Interface edits in a minibinder against a Paracoccaceae HD superfamily hydrolase

Target hydrolase: MGIPFHTTQGTIDLTALRSSDVRADVVADGLSKINRFNGRTPEPWSVAAHSVLVSQLCPPELAAWGLLHDAHEVFLGDLTTPAVRLLKFPMVPVSAETIAYAVRRAKIDLDRQIARFWGVEKAAFEDQLLLADRAALDAELYVFLNVPFQTTDRDHADLVSRATRMIYERPSLTTWQNARAYWLEAAETLSHSGQLRLPA

Starting 86-residue binder: SKFLADWSESNVKFFLDFFQKLLGEVQKGKKKNDQRIGNSANIFLAILYRDFGMKKDGKLNFDEQIKALRMFIRIVEAKLRKIEAQ

Predicted complex (target, then binder):
């Protein structure tokens, strides 16, 4: 009927998610086993670890969406920018943009459902989330892949420095079990503070 | 349309810029009579018509593609004005 997605808890329909399809344990388990950079870091560095980092770099009012902003990847995976560029490379411009549209639309649709199930308002502060996400990315590239960053923006440099320290202070985040536990702890803390609701 | 109902302002702006770029590419394709662009635009417009809950009546020529893209741009612009008026 829809798009079947097989899991250890049964088959879900990607076109019509239920609250149970995005429970905290399901999201944490999935994100902790999806590695950033297609797994090409010295130690595993999961989307769960990244999401904890972004949540903590965000202003407090954005921490909940910071934790959830990549939750759609439990269904889509982490499709890297170079991979998308490779698919687009031989195409005429309109065809290439159709791929970009399709990817962005799928993320928007999933994010809307996830935000609704988790009781999170995501719209008002997206620009500040993007800044935290970029700083986390720059820190991760620096720490794990030895890619230097350069910026004239002092606020960005400060965020990258904070992100870098957080990575170094939490070496246990490089295992999926610990990344999963940290993500769940963050979700529970935000639930207790009323910033999100844990889906049943 | 219901399709746009949950789009954030940043997503609306992204797609507005995106559709304007596509309009430009289709206009270039018309000028060069580039059938690869025309064929790709038909595929993309079929997706847009479906997403916006509208029926596309077969294959569109370049002028019809340009008209359709301008229509979608106006729809997205109206959504943006509504968001900005809040």
């Amino acid at each position: 009927m829809g798009i079947p997605f097989h899991t250890t808890q049964g088959t879900i329909d990607l076109t019509a998610l239920r609250s149970s399809d995005v429970r905290a344990d399901v999201v944490a388990d999935g994100l902790s086993k999806i590695n950033r950079f297609n797994g090409r870091t010295p130690e595993p560095w999961s989307v769960a670890a990244h999401s904890v980092l972004v949540s903590q770099l965000c202003p407090p009012e954005l921490a909940a969406w910071g934790l959830l902003h990549d939750a759609h990847e439990v269904f889509l995976g982490d499709l890297t920018t170079p991979a998308v560029r490779l698919l687009k490379f031989p195409m005429v411009p309109v065809s290439a943009e159709t791929i970009a549209y399709a990817v962005r639309r799928a993320k928007i649709d999933l994010d809307r459902q996830i935000a609704r199930f988790w009781g999170v308002e995501k719209a008002a502060f997206e620009d500040q989330l993007l800044l935290a996400d970029r700083a986390a990315l720059d820190a991760e590239l620096y720490v794990f892949l030895n890619v230097p960053f350069q910026t004239t923006d002092r606020d960005h440099a400060d965020l990258v420095s904070r992100a870098t320290r957080m990575i170094y202070e939490r070496p246990s985040l490089t295992t999926w079990q610990n990344a999963r536990a940290y993500w769940l702890e963050a979700a529970e803390t935000l639930s207790h503070s009323g910033q999100l609701r844990l889906p049943a | 349309s219901k399709f746009l109902a949950d789009w954030s302002e940043s997503n609306v702006k992204f797609f507005l810029d995106f559709f304007q770029k596509l309009l430009g590419e289709v206009q270039k394709g018309k000028k060069k009579n580039d059938q690869r662009i025309g064929n790709s635009a038909n595929i993309f417009l079929a997706i847009l018509y479906r997403d916006f809950g509208m029926k596309k009546d077969g294959k569109l020529n370049f002028d019809e593609q340009i008209k359709a893209l301008r229509m979608f741009i106006r729809i997205v612009e109206a959504k943006l004005r509504k968001i900005e008026a809040q």

The site was mostly helical. It ran from a nonpolar patch at target Val92, Pro93 and Val94, past Glu97 and Tyr101, to Ile108 and the basic Arg104, Arg105 and Arg112, with Glu126 nearby. The binder covered it with an N-terminal loop and two helices. All structures and outcomes here were computed, and none was measured.

1. The first step, L48I, changed a binder helix 2 leucine that lay against target Tyr101. With this edit applied, binding was predicted to stay flat. Ile48 met the same ring, suggesting that either aliphatic shape served, and the starting design remained the running best.

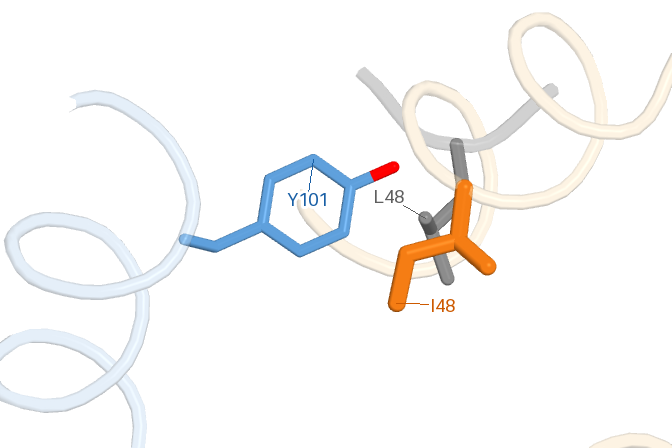
L48I beside target Tyr101, with the old side chain gray, the new one orange and the target blue. Here and below, any dashes link polar atoms that lie close in one sampled model; the text follows the consensus of the predictions, so the two can differ.

2. F15H replaced a helix 1 phenylalanine that touched target Tyr101, Arg104 and Ile108. So edited, the binder was expected to bind less strongly, and the edit was dropped. No reliable pose emerged, but a polar imidazole may have been poorly suited to packing among these side chains.

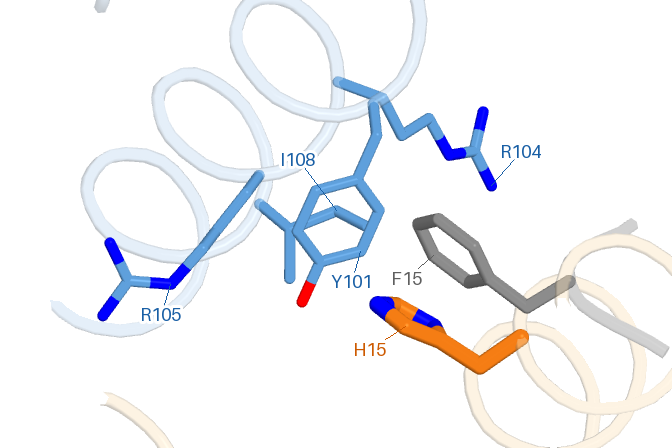
F15H with target Tyr101, Arg104, Arg105 and Ile108.

3. L22N/D51W altered both helices. Binder Leu22 had contacted target Val94 and Glu97, while binder Asp51 hydrogen-bonded to target Tyr101 and formed a salt bridge with Arg105. In the prediction, the variant looked like a far worse binder than the running best and was discarded. It could not be placed with confidence. Losing nonpolar contact, a charge pair or both could have been responsible.

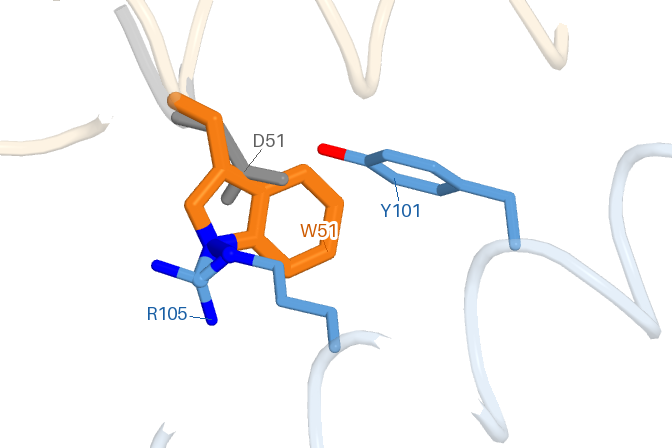
D51W with target Tyr101 and Arg105.

4. F18K/L22V changed helix 1, where Phe18 rested on target Glu97 and Tyr101, and Leu22 on target Val94 and Glu97. The computed binding outlook was strongly positive, and both edits entered the running best. Lys18 formed a salt bridge with target Glu97 and touched Ala100, Val22 kept the leucine's partners, and binder Lys21 also reached Glu97. Pairing with the acid plausibly helped, although neither edit was tested alone.

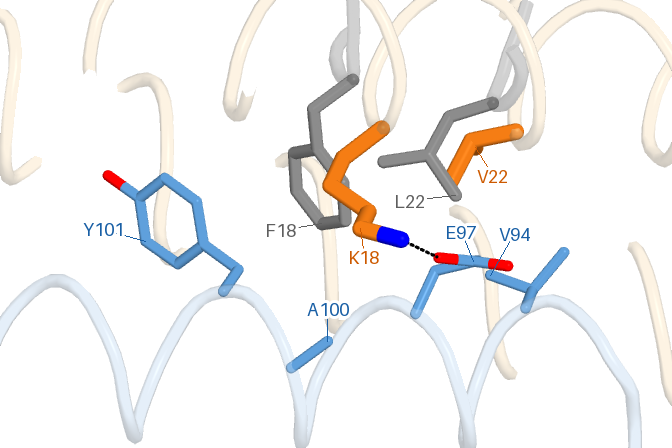
F18K/L22V with target Val94, Glu97, Ala100 and Tyr101.

5. F15Y/I47L changed two binder residues touching target Tyr101, with Phe15 also meeting target Arg104 and Ile108. With these edits, predicted binding went down, and neither was kept. Those contacts persisted, and Tyr15 added a hydrogen bond to the backbone of target Arg105. Burying the hydroxyl may have cost more than the bond repaid, though Leu47 could also have contributed.

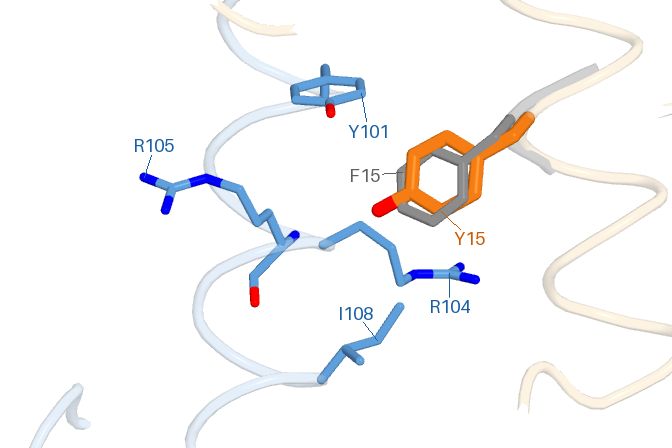
F15Y with target Tyr101, Arg104, Arg105 and Ile108.

6. F44T/I47E altered helix 2, where Phe44 lay against target Thr98 and Tyr101, and Ile47 against the same tyrosine. The edited binder was predicted to bind far less strongly and was set aside. Thr44 hydrogen-bonded to target Thr98 and Glu47 paired with target Arg105, but both left Tyr101, and binder Val22 lost target Val94. The polar bonds apparently could not replace hydrophobic packing.

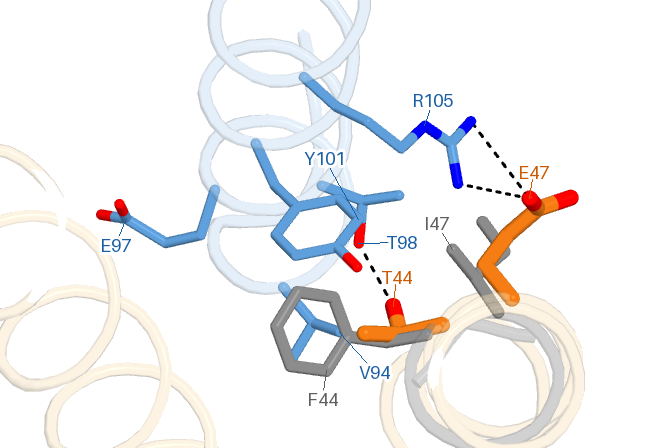
F44T/I47E with target Val94, Glu97, Thr98, Tyr101 and Arg105.

7. D6L/F14L replaced binder loop residue Asp6, then only grazing target Arg112, and helix 1 residue Phe14, which touched target Ala100 and Arg104. The modelled variant looked like a worse binder than the running best and was dropped. Leu6 contacted target Ile108 and Arg112, while Leu14 retained only Arg104. Either removing an acid near arginines or losing the broad ring might explain this.

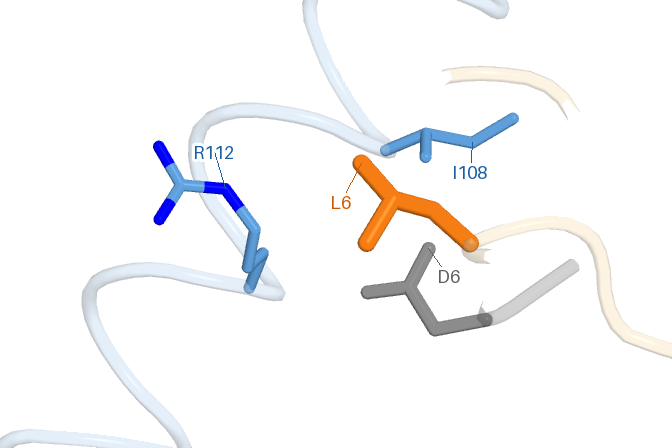
D6L with target Ile108 and Arg112.

8. E25Y changed a helix 1 glutamate that touched target Pro93. The predicted binding outlook was positive, and the edit joined the running best. Tyr25 spread across target Pro93, Val94 and Glu97. Its ring probably covered this largely nonpolar patch better, outweighing a lost hydrogen bond between binder Ser40 and target Ser95.

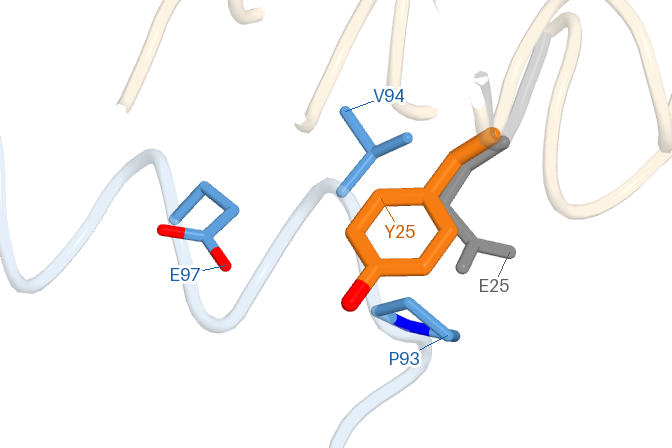
E25Y with target Pro93, Val94 and Glu97.

9. This step tried L48I on the updated binder, whose Leu48 still met target Tyr101. With the edit in place, computed binding stayed flat, and leucine was retained. Ile48 kept that contact, as might be expected of an isomer with similar size and hydrophobicity.

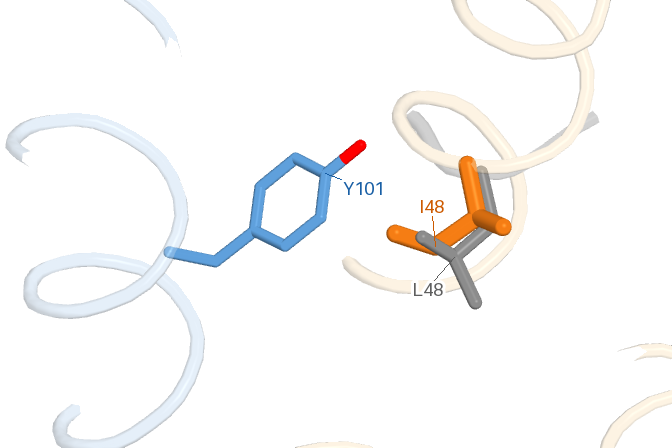
L48I with target Tyr101.

10. N11M replaced a helix 1 asparagine that hydrogen-bonded to target Arg104 and touched Ile108. The resulting binder was expected to bind about as strongly and was not carried forward. Met11 gave up the hydrogen bond and lay against target Ile108 and Glu126, while binder Trp7 lost Ile108. The gains and losses may have cancelled.

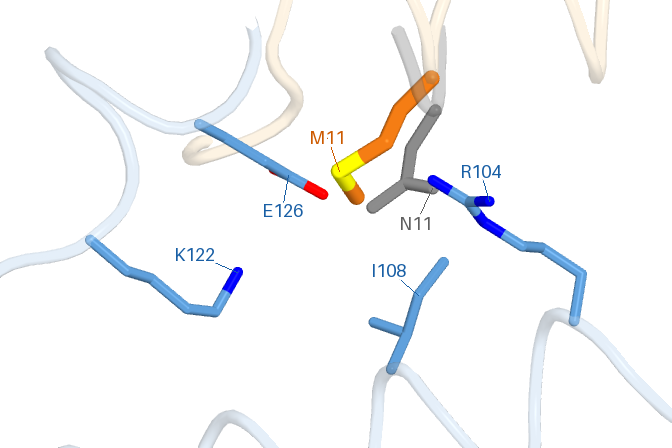
N11M with target Arg104, Ile108, Lys122 and Glu126.

11. F15L/L48I changed two binder residues on target Tyr101, of which Phe15 also reached target Arg104 and Ile108. In the prediction, the variant looked like a better binder than the running best and replaced it. Both new residues touched only Tyr101. Binder Phe14 gained that ring as Phe19 and Phe44 left it, and binder Trp7 reached target Arg105. Since L48I alone had been neutral, Leu15 probably drove the gain, perhaps by giving its neighbours room to settle.

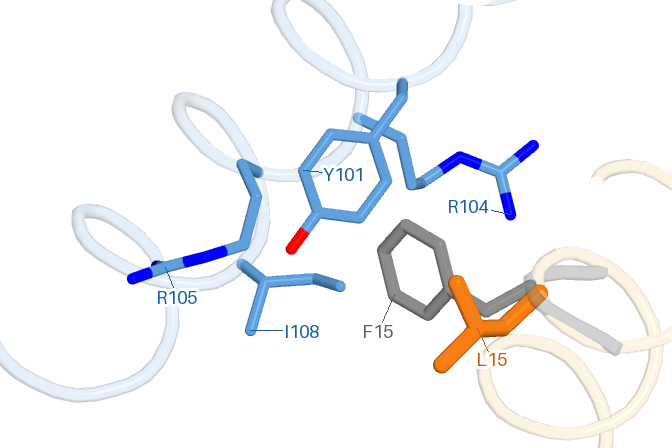
F15L with target Tyr101, Arg104, Arg105 and Ile108.

12. K21Y/R36Y replaced binder Lys21, on target Glu97, and binder Arg36, on target Val92. The computed binding outlook was negative, and the pair was dropped. Each tyrosine kept its predecessor's partner, but binder Tyr25 lost target Glu97 and binder Trp7 lost target Arg105. Those losses, or less positive charge near Glu97, may have mattered.

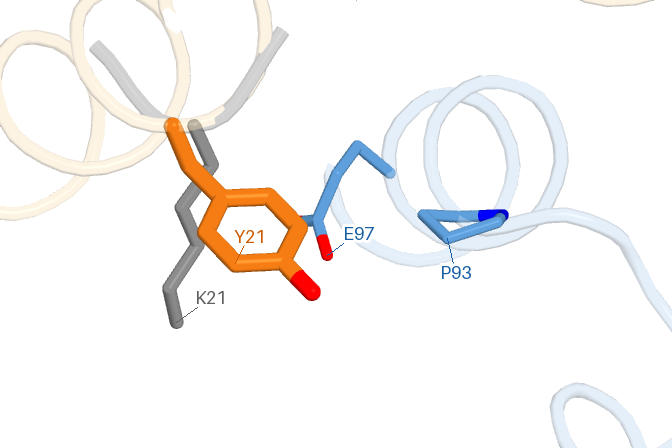
K21Y with target Pro93 and Glu97.

13. N11D put an acid where binder Asn11 hydrogen-bonded to target Arg104 and contacted Ile108. With this edit, binding was predicted to stay level, so asparagine remained. Asp11 still touched Ile108 and formed salt bridges with target Arg104 and Lys122. The cost of stripping water from these charges possibly offset their attraction.

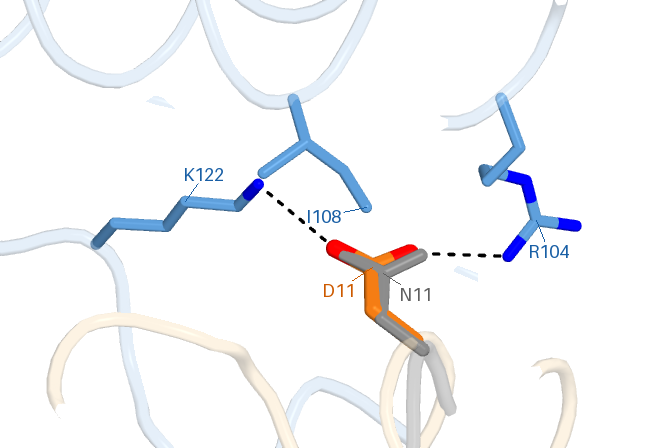
N11D with target Arg104, Ile108 and Lys122.

14. K18W/R36W replaced binder Lys18, salt-bridged to target Glu97, and binder Arg36, which rested on target Val92. So edited, the binder was expected to bind far less strongly, and neither edit was kept. Trp18 hydrogen-bonded to target Glu97 and lay against it, Ala100, Tyr101 and Arg104, while Trp36 scarcely reached Val92. Binder Lys21 took over the salt bridge, but binder Phe14 lost target Ala100 and Tyr101. Crowding by Trp18 was a possible cause, though its effect was not isolated.

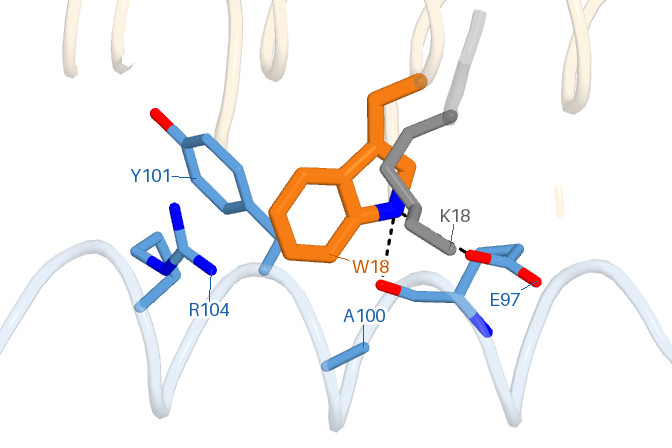
K18W with target Glu97, Ala100, Tyr101 and Arg104.

15. Y25W enlarged the binder ring lying over target Pro93, Val94 and Glu97. The modelled variant looked like neither a better nor a worse binder than the running best, and tyrosine stayed. Trp25 covered only Pro93 and Val94, suggesting that these were the contacts that mattered for an aromatic here.

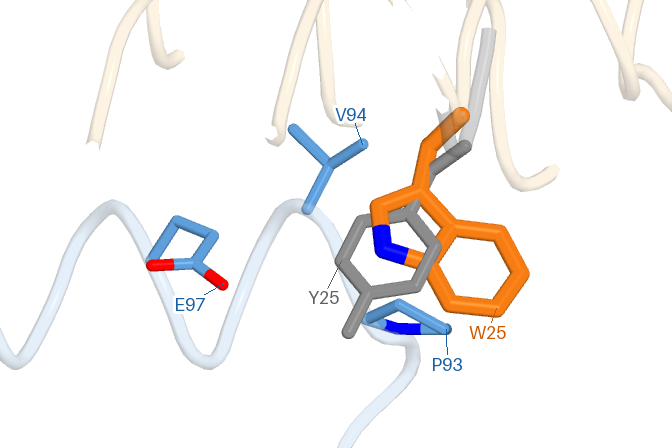
Y25W with target Pro93, Val94 and Glu97.

The overall best design carried F15L/F18K/L22V/E25Y/L48I. It had a confidently modelled interface and was predicted to bind far better than the start.

Final sequence: SKFLADWSESNVKFLLDKFQKVLGYVQKGKKKNDQRIGNSANIFLAIIYRDFGMKKDGKLNFDEQIKALRMFIRIVEAKLRKIEAQ

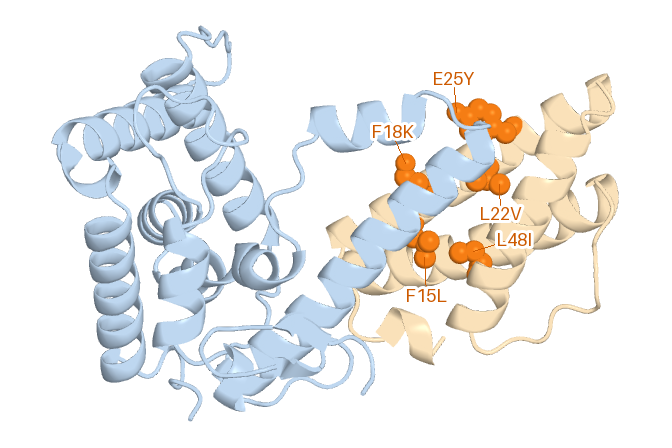
The final complex, with the target pale blue, the binder pale orange and side chains that differ from the start as orange spheres.

The predictions favored hydrophobic binder residues around target Tyr101 (Phe14, Leu15, Ile47 and either leucine or isoleucine at 48), with binder Asp51 bonding to both that tyrosine and target Arg105. Toward target Pro93, Val94 and Glu97, they favored binder Lys18 for charge pairing together with Val22 for packing, along with Phe44 and a tyrosine or tryptophan at 25. Binder position 11 accepted asparagine, aspartate or methionine.

They disfavored histidine at binder position 15. On the evidence of paired edits only, they also argued against tyrosine at 15, polar replacements at 22, 44 and 47, leucines at 6 and 14, and bulky aromatics in place of the charged residues at 18, 21, 36 and 51. Extra hydrogen bonds or salt bridges did not by themselves ensure better predicted binding, least of all when they displaced hydrophobic packing.